Review of antibody Fv variants against a GIY-YIG domain-containing protein

The target was a GIY-YIG domain-containing protein from Bacillota, and the sequence used may represent one domain of it. The binding site lay largely on two helical stretches, with neighbouring strand and loop residues, and mixed charged, polar and aromatic side chains.

Target sequence: MINNYKSSHVEKFKKLKAPEKDGFYTYILLCDDGSLYTGWTVNLAKRIDTHNSGSGAKYTSTRVPVDLVYYEEFDNRSEAMSREWHIKKMTREAKEQLITKL

Starting Fv: VH: QVQLVQSGAEVKKPGASVKVSCKGSGYFSAEDQIHWVRQAPGQRLEWIGEIIIDDGVTYYNQKFKGRVTLTVDISASTAYMELSSLRSEDTAVYYCARAGSDEDSGYPMSVWGQGTLVTVSS VL: DVVMTQSPLSLPVTPGEPASISCRSSQSLLTSFGSVFLNWYLQKPGQSPQLLIYGGSDRFSGVPDRFSGSGSGTDFTLKISRVEAEDVGVYYCMQLFELPYTFGQGTKVEIK

Co-folded model of the target and the binder:
Amino acid sequence: MINNYKSSHVEKFKKLKAPEKDGFYTYILLCDDGSLYTGWTVNLAKRIDTHNSGSGAKYTSTRVPVDLVYYEEFDNRSEAMSREWHIKKMTREAKEQLITKL
Amino acid sequence: QVQLVQSGAEVKKPGASVKVSCKGSGYFSAEDQIHWVRQAPGQRLEWIGEIIIDDGVTYYNQKFKGRVTLTVDISASTAYMELSSLRSEDTAVYYCARAGSDEDSGYPMSVWGQGTLVTVSS
Amino acid sequence: DVVMTQSPLSLPVTPGEPASISCRSSQSLLTSFGSVFLNWYLQKPGQSPQLLIYGGSDRFSGVPDRFSGSGSGTDFTLKISRVEAEDVGVYYCMQLFELPYTFGQGTKVEIK
């Protein structure tokens, strides 16, 4: 799923460039095993680097490399955390619709 | 589930510093937050600050105005709170608490250390 | 800072009776996505606080179903349907909506 070949499979989850500035972000990663991981952070670029070093989360530590496929920015931490909670409860299909909507 | 064990009671003079440790029984996840909360005798709980394990990002209650420093040693599974320029009103039990994302979101402080009494007296 | 106000501050109860504790915040604790950043803790005598309710109404794992939380916005209630001797201690509400996080004054529940 995460190989460099081009297919409709790969096109579904386009890799995004993480903003490097501080903020309040909710994000979704595509993991090496094809699973989706949802988190929140104040610095998304740094957070992605931490995930890819194998120390980002228990879930992702055995599923690197990971690619950023979705994010939203909020004005404060409670909105980002709340959005993370709601996305985590979505079905895989709903998360995929969210990712590909734009 | 991670248990939190704190360092022992301390007696300090005004103007000194104290460093309280908070050791987890297992590894902290990068998503974990370690919070510090104190309780002066007969008073309500008071939030001091938090550290996010992943990137070491800290948030402090402004009441402490740069007197508090939170750190973590990930390899030792140990968080630290250092409070400087101690005053008699800093006499309290100091708790660490873990907020993890393994459960539903909101990051509730669900696991608490046993508390560390810090007494500041001349 | 968000001010959290509990009432009553002292609540003597008879075992088997219901108990109700009120908590009010000086601002809404509700997010755009419907999350409520209000938790309830119990501190039993000589012990660390323990989580009872998070998200305003969600019971934490292992908490008996006699504990329930309700409310949204600024007015919140913790109910114990039938108080047991092990429920004595000080109950705190806590907001996690805005830094610094803040607690209510506490409500001391004791057997009369």

Numbering runs sequentially along each chain and follows no antibody scheme. Binder residues carry the prefix VH or VL, and residues without a prefix belong to the target. All structures and all effects of edits were computed, not measured. Each round edited the reference, meaning the best design up to that point, and was judged against it.

Round 1. Against the starting reference, the VL T31Y variant tied on predicted affinity. The threonine, in CDR-L1, had rested against S78 and S82 and hydrogen-bonded to S82. Tyrosine also reached E79 and bonded to N76 instead, while VL S32 lost its backbone bond to E79, VL F37 left S78 and VH D54 lost its packing against R47. Gains and losses apparently cancelled, and the edit was dropped.

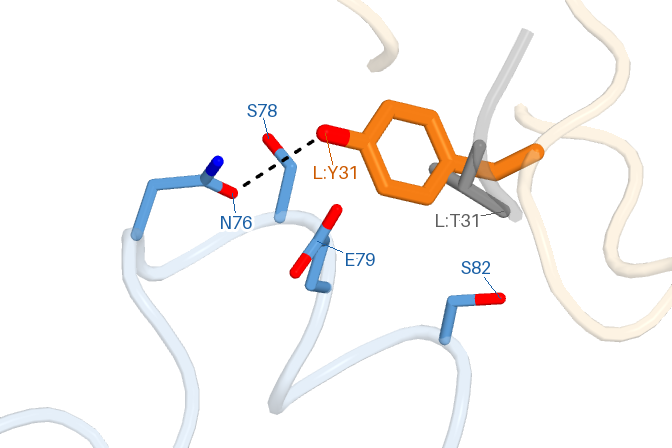
VL T31Y is shown with the old side chain in gray, the new one in orange, and target residues N76, S78, E79 and S82 in blue. Here and below, any dashes link polar atoms that lie close in one sampled model; the discussion ignores those that don't recur across predictions.

Round 2. With VH D55E and VH S105R in place, the binder was predicted to outperform the reference. In CDR-H2, the aspartate had only grazed T41 and K46, whereas the longer glutamate hydrogen-bonded to T41, lay against V42 and formed a salt bridge with R47. In CDR-H3, arginine gave up serine's hydrogen bond and packing with W85 for a faint contact with K88. VH A30 gained a backbone bond to R47, and VH Y59 and VH Y107 lost packing. Glutamate's reach was a plausible explanation, but neither edit was tested alone. Both were carried forward.

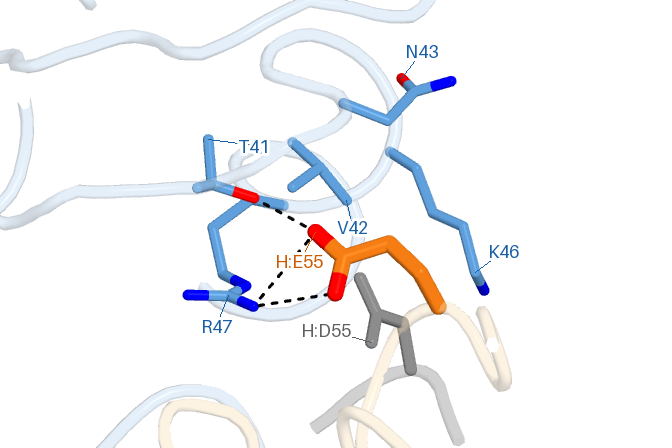
VH D55E is shown beside T41, V42, N43, K46 and R47.

Round 3. Applied to the new reference, VH E55T was predicted to be neutral for binding. Threonine exchanged glutamate's contacts with T41, V42 and R47 for packing against K46, and hydrogen bonds from VH A30 to R47 and from VH D54 to T50 disappeared. The tie suggested that this position's salt bridge was dispensable. Glutamate stayed.

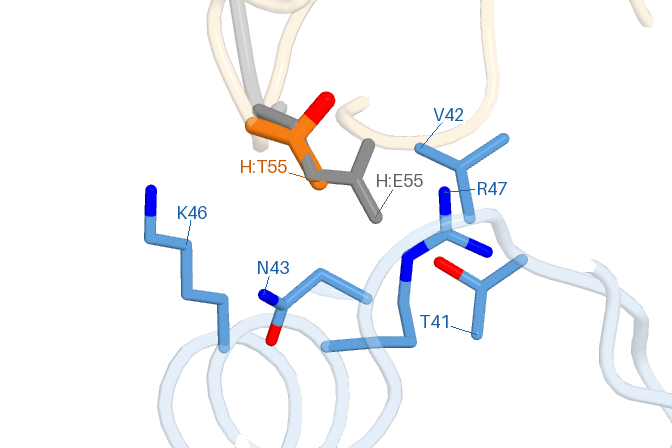
VH E55T is shown beside T41, V42, N43, K46 and R47.

Round 4. The VH R105T variant drew level with the reference on computed affinity. Arginine had merely brushed K88, and threonine found no lasting partner. Elsewhere, a new backbone bond between VH A30 and S55 accompanied lost contacts at Y37 and E79. The long, positive side chain seemed to contribute little, though it remained in the reference.

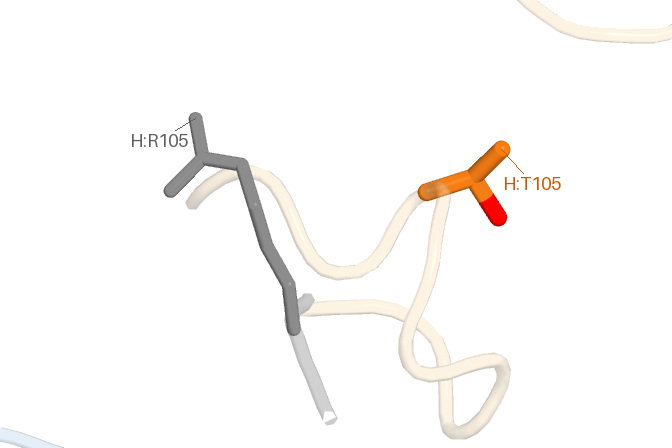
VH R105T is shown with the old binder laid onto the new pose and no target residue near enough to draw.

Round 5. With VH E103Y and VH R105T in place, the binder matched the reference in the prediction. The CDR-H3 glutamate had made no consistent contact, but tyrosine lay against Y37 and hydrogen-bonded to K95 and the L36 backbone. Threonine only skimmed W85. Packing improved at W40 and R77, while backbone bonds to R47 and E79 were lost. The wider footprint brought no clear benefit, and neither edit was kept.

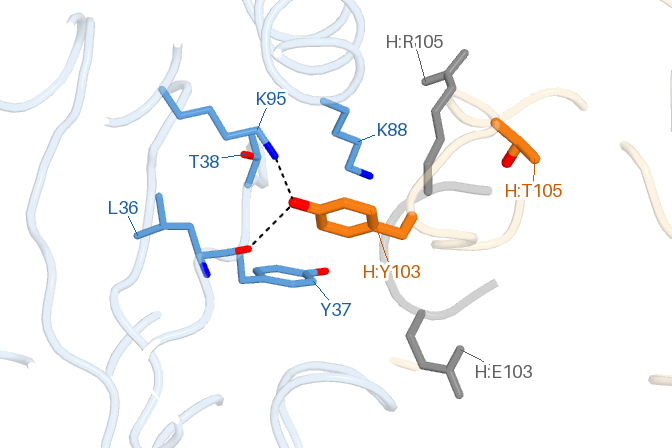
VH E103Y and VH R105T are shown near L36, Y37, T38, K88 and K95, with the old binder laid onto the new pose.

Round 6. VH V57L was predicted to be detrimental to binding. This CDR-H2 valine had lightly touched V42, and leucine settled more fully against it with no other contact changing. Closer hydrophobic packing usually helps, so the contacts did not explain the loss. Valine was retained.

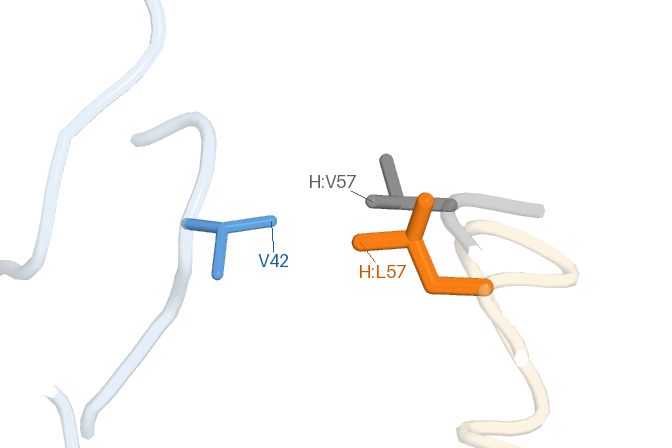
VH V57L is shown beside V42.

Round 7. Against the reference, the VH E50Y variant lost on predicted affinity. The CDR-H2 glutamate had formed a salt bridge with R77, which tyrosine replaced with a hydrogen bond. VH E55 also lost its V42 packing and R47 salt bridge, and VH A30 its bond to R47. A bulky, neutral ring was probably a poor substitute for a carboxylate facing arginine. The edit was discarded.

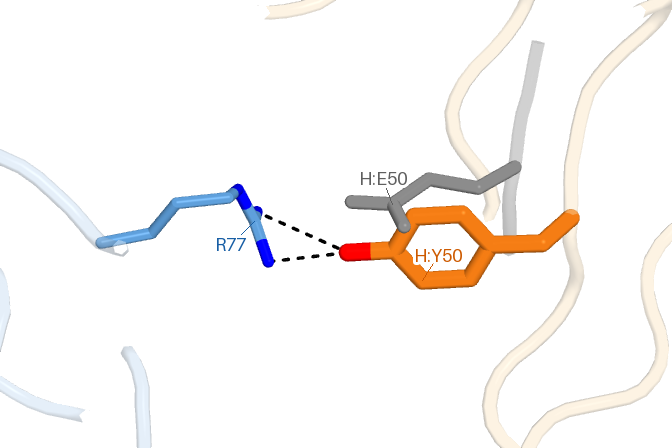
VH E50Y is shown beside R77.

Round 8. With VH E55D and VL L99I in place, the binder was expected to underperform the reference. Returning to aspartate replaced glutamate's hold on T41, V42 and R47 with glancing contacts at K46, R47 and T50. VH A30 lost its bond to R47, and VH E31 its packing against Y37. In CDR-L3, isoleucine lay against R77 as leucine had. The shorter acid was the likelier cause, consistent with round 2, although the edits were not separated. Neither was kept.

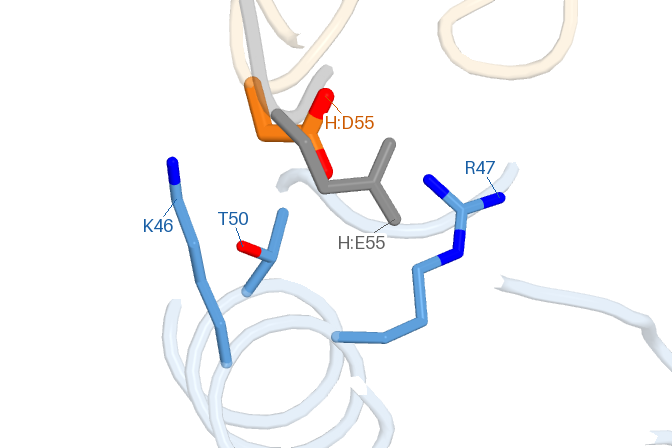
VH E55D is shown near K46, R47 and T50, with the old binder laid onto the new pose.

Round 9. Applied to the reference, VL S35D was predicted to be beneficial for binding. The CDR-L1 serine had touched and hydrogen-bonded to S82. Aspartate preserved both interactions and added a hydrogen bond to H86, one helical turn along. A carboxylate is a good acceptor for histidine, which may have outweighed the loss of VH E55's packing with V42 and salt bridge with R47, and of VH E31's packing with Y37. The edit was carried forward.

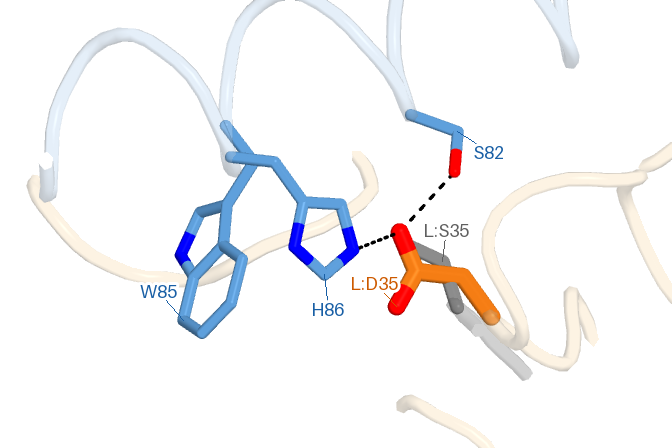
VL S35D is shown beside S82, W85 and H86.

Round 10. The VL F33M variant fell behind the new reference on modelled affinity. The CDR-L1 phenylalanine had nestled against F74, S82 and R83, with a backbone hydrogen bond to H86. Methionine touched S82, R83 and H86 but lost that bond and the F74 contact, and VL F37 came away from S82. A rigid aromatic ring probably filled this patch better than a flexible chain. Phenylalanine stayed.

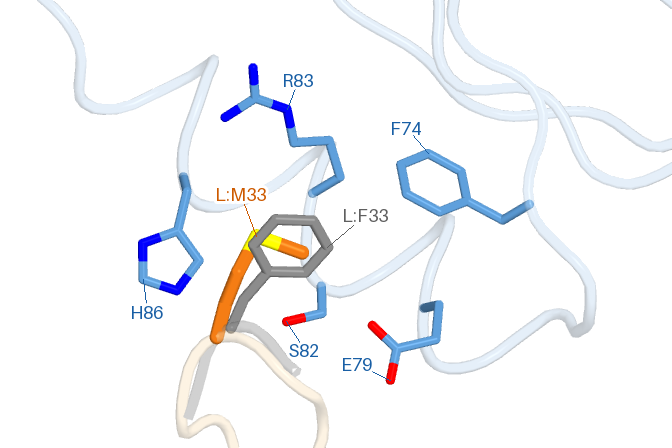
VL F33M is shown among F74, E79, S82, R83 and H86.

Round 11. With VH I52L in place, the binder was predicted to outperform the reference. Isoleucine had rested against W40, whereas leucine met V42. Nearby in CDR-H2, VH D54 gained a salt bridge with K46, and VH E55 moved off K46 to lie against V42 and hydrogen-bond to its backbone. Shifting the side-chain branch outward may have let the loop seat its acids better. The edit was carried forward.

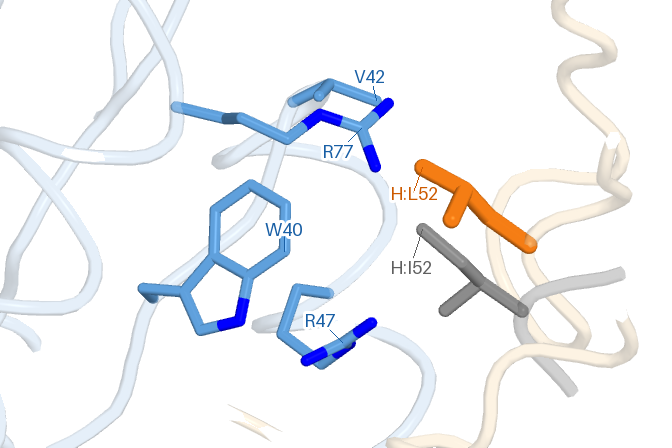
VH I52L is shown beside W40, V42, R47 and R77.

Round 12. VL V36N was predicted to be neutral for binding. Neither valine nor asparagine engaged the target consistently from this CDR-L1 position, and no other contact changed, which probably explained the indifference to polarity. The edit was not kept.

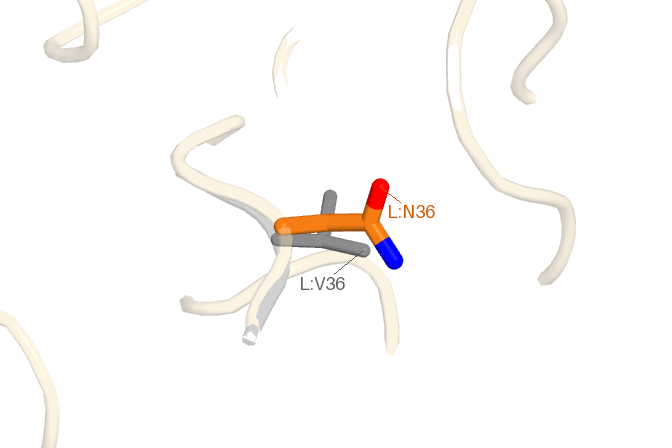
VL V36N is shown with no target residue near enough to draw.

Round 13. Against the reference, the VH E50A variant lost heavily on predicted affinity. Alanine removed the R77 salt bridge and offered nothing in its place. The salt bridges from VH D54 to K46 and from VH E55 to R47 also went, as did the bond from VH E55 to the V42 backbone. Together with round 7, where tyrosine had at least bonded to R77, this suggested that VH E50 helped anchor the whole loop. Glutamate was retained.

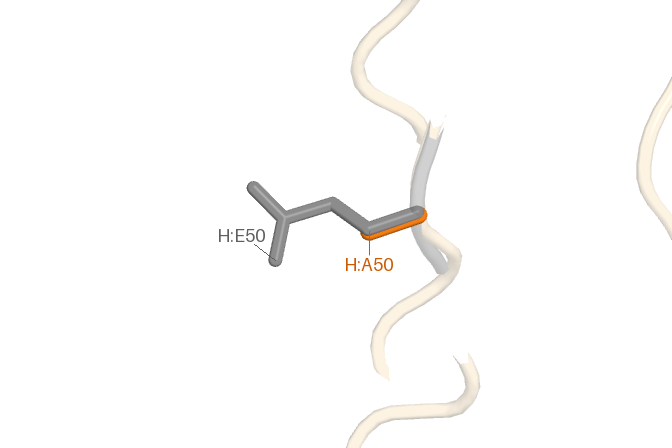
VH E50A is shown with the old binder laid onto the new pose and no target residue near enough to draw.

Round 14. With VH S101K in place, the binder matched the reference in computed binding. The CDR-H3 serine had only grazed K88. Lysine lay along K88, formed a salt bridge with E84 and hydrogen-bonded to Y37 and the T38 backbone. The cost of desolvating and ordering a lysine may have offset these gains, but the contacts alone did not explain the tie. Serine stayed.

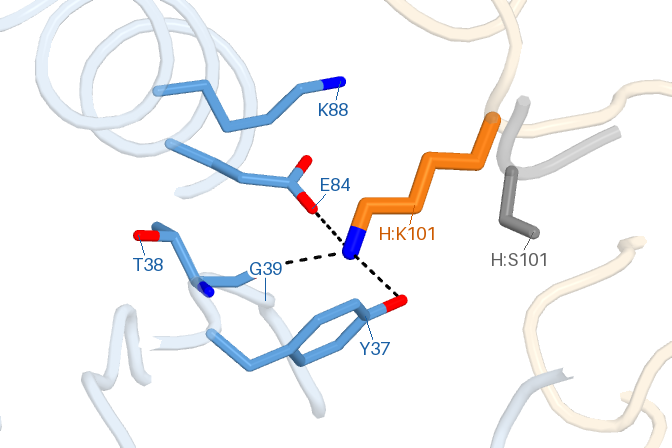
VH S101K is shown among Y37, T38, G39, E84 and K88.

Round 15. Applied together, VH Y59G and VL S32I were predicted to be detrimental to binding. Glycine removed the CDR-H2 tyrosine's light contacts with F24, V42 and R77. In CDR-L1, isoleucine kept the backbone bond to E79 but replaced serine's side-chain hydrogen bond with packing. VL T31 gained contact with E79, and VL D35 lost its packing against H86. Either a looser CDR-H2 or a nonpolar group beside E79 could have been responsible. Both edits were dropped.

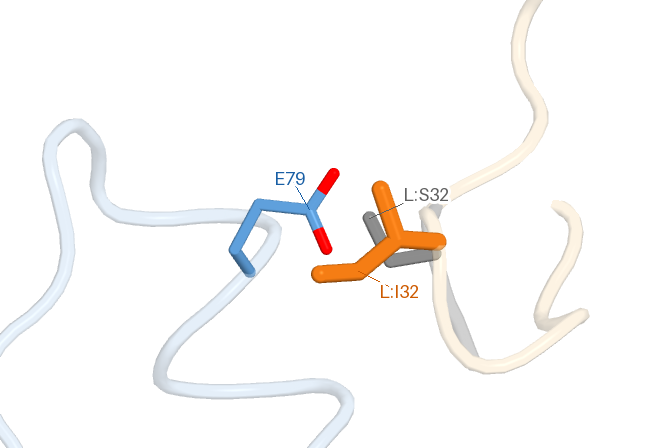
VL S32I is shown beside E79.

Round 16. The VL T31S variant tied with the reference on predicted affinity. Serine kept the hydrogen bond to S82 but lost threonine's packing against S78 and S82. As in round 1, the position appeared tolerant of size, at least among side chains bearing a hydroxyl. Threonine was retained.

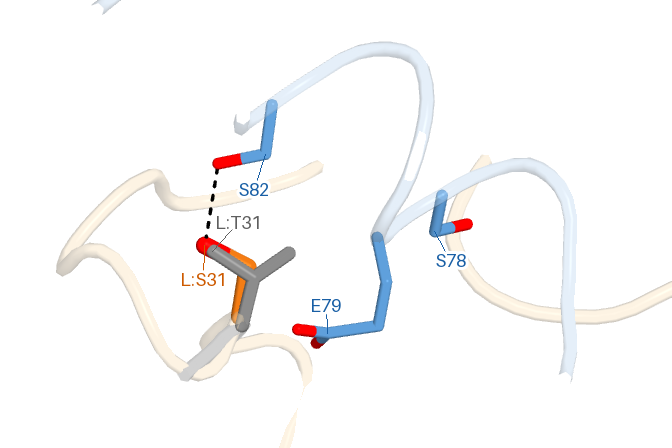
VL T31S is shown beside S78, E79 and S82.

Round 17. With VH Q33W and VH E55Q in place, the binder was predicted to underperform the reference. In CDR-H1, tryptophan lay against W40, where glutamine had skimmed W40, R77 and M81. The new CDR-H2 glutamine left T41, V42 and R47 to rest against K46 and bond to its backbone and to T50. VH E31 gained a salt bridge with R47, but VH L52 left V42, and VH D54 lost its K46 salt bridge and R47 packing. Added bulk, lost charge or both may have unsettled the loop. Neither edit was kept.

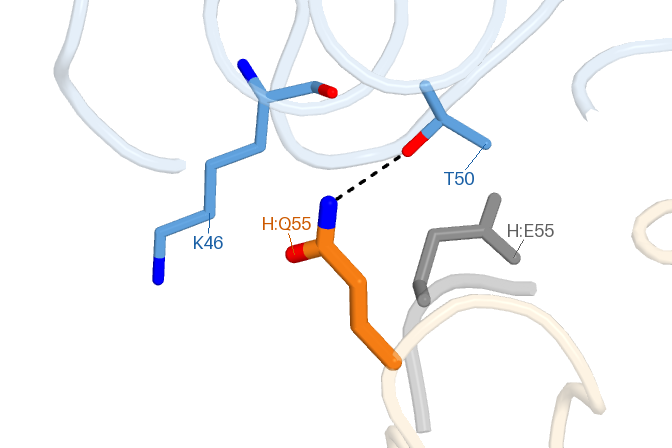
VH E55Q is shown near K46 and T50, with the old binder laid onto the new pose.

The best design overall was the reference established in round 11, carrying VH I52L, VH D55E, VH S105R and VL S35D. Its predicted binding was far better than that of the start, and its interface was modelled with confidence.

Final Fv: VH: QVQLVQSGAEVKKPGASVKVSCKGSGYFSAEDQIHWVRQAPGQRLEWIGEILIDEGVTYYNQKFKGRVTLTVDISASTAYMELSSLRSEDTAVYYCARAGSDEDRGYPMSVWGQGTLVTVSS VL: DVVMTQSPLSLPVTPGEPASISCRSSQSLLTSFGDVFLNWYLQKPGQSPQLLIYGGSDRFSGVPDRFSGSGSGTDFTLKISRVEAEDVGVYYCMQLFELPYTFGQGTKVEIK

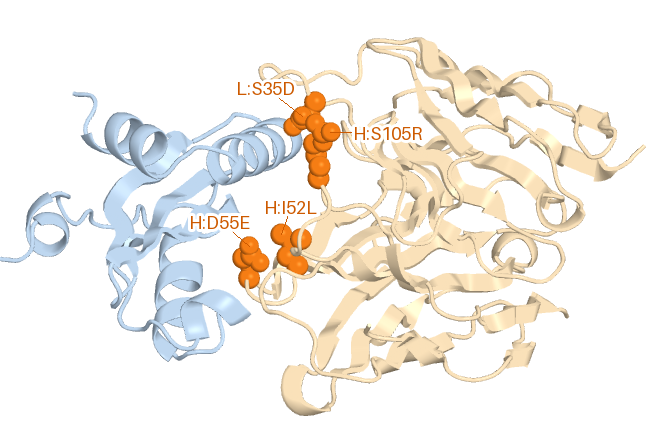
The whole final complex is shown with the target in pale blue, the binder in pale orange and the side chains that differ from the start as orange spheres.

For this target, the predictions favored an acidic CDR-H2 facing the basic residues. The clearest preference was for VH E50 opposite R77, with VH D54 pairing with K46 and R47 nearby. At VH 55, glutamate and threonine fared alike, while aspartate and glutamine appeared in poorer designs, always alongside another difference. Around V42, aliphatic shape mattered: leucine was preferred to isoleucine at VH 52, and valine to leucine at VH 57.

Along the helix from S78 to H86, the predictions favored an aromatic ring at VL 33 and aspartate at VL 35, and possibly a small hydrogen-bonding residue at VL 32. VH Y107, VL F37, VL F97 and VL Y101 also lined the final interface but were never varied. VH 101, VH 103, VH 105, VL 31 and VL 36 tolerated changes, and extra contacts there brought no clear predicted gain. The changes to avoid were removing the acid opposite R77, replacing the VL F33 ring with a flexible chain and enlarging VH V57, along with the paired edits that put glycine at VH 59 or tryptophan at VH 33.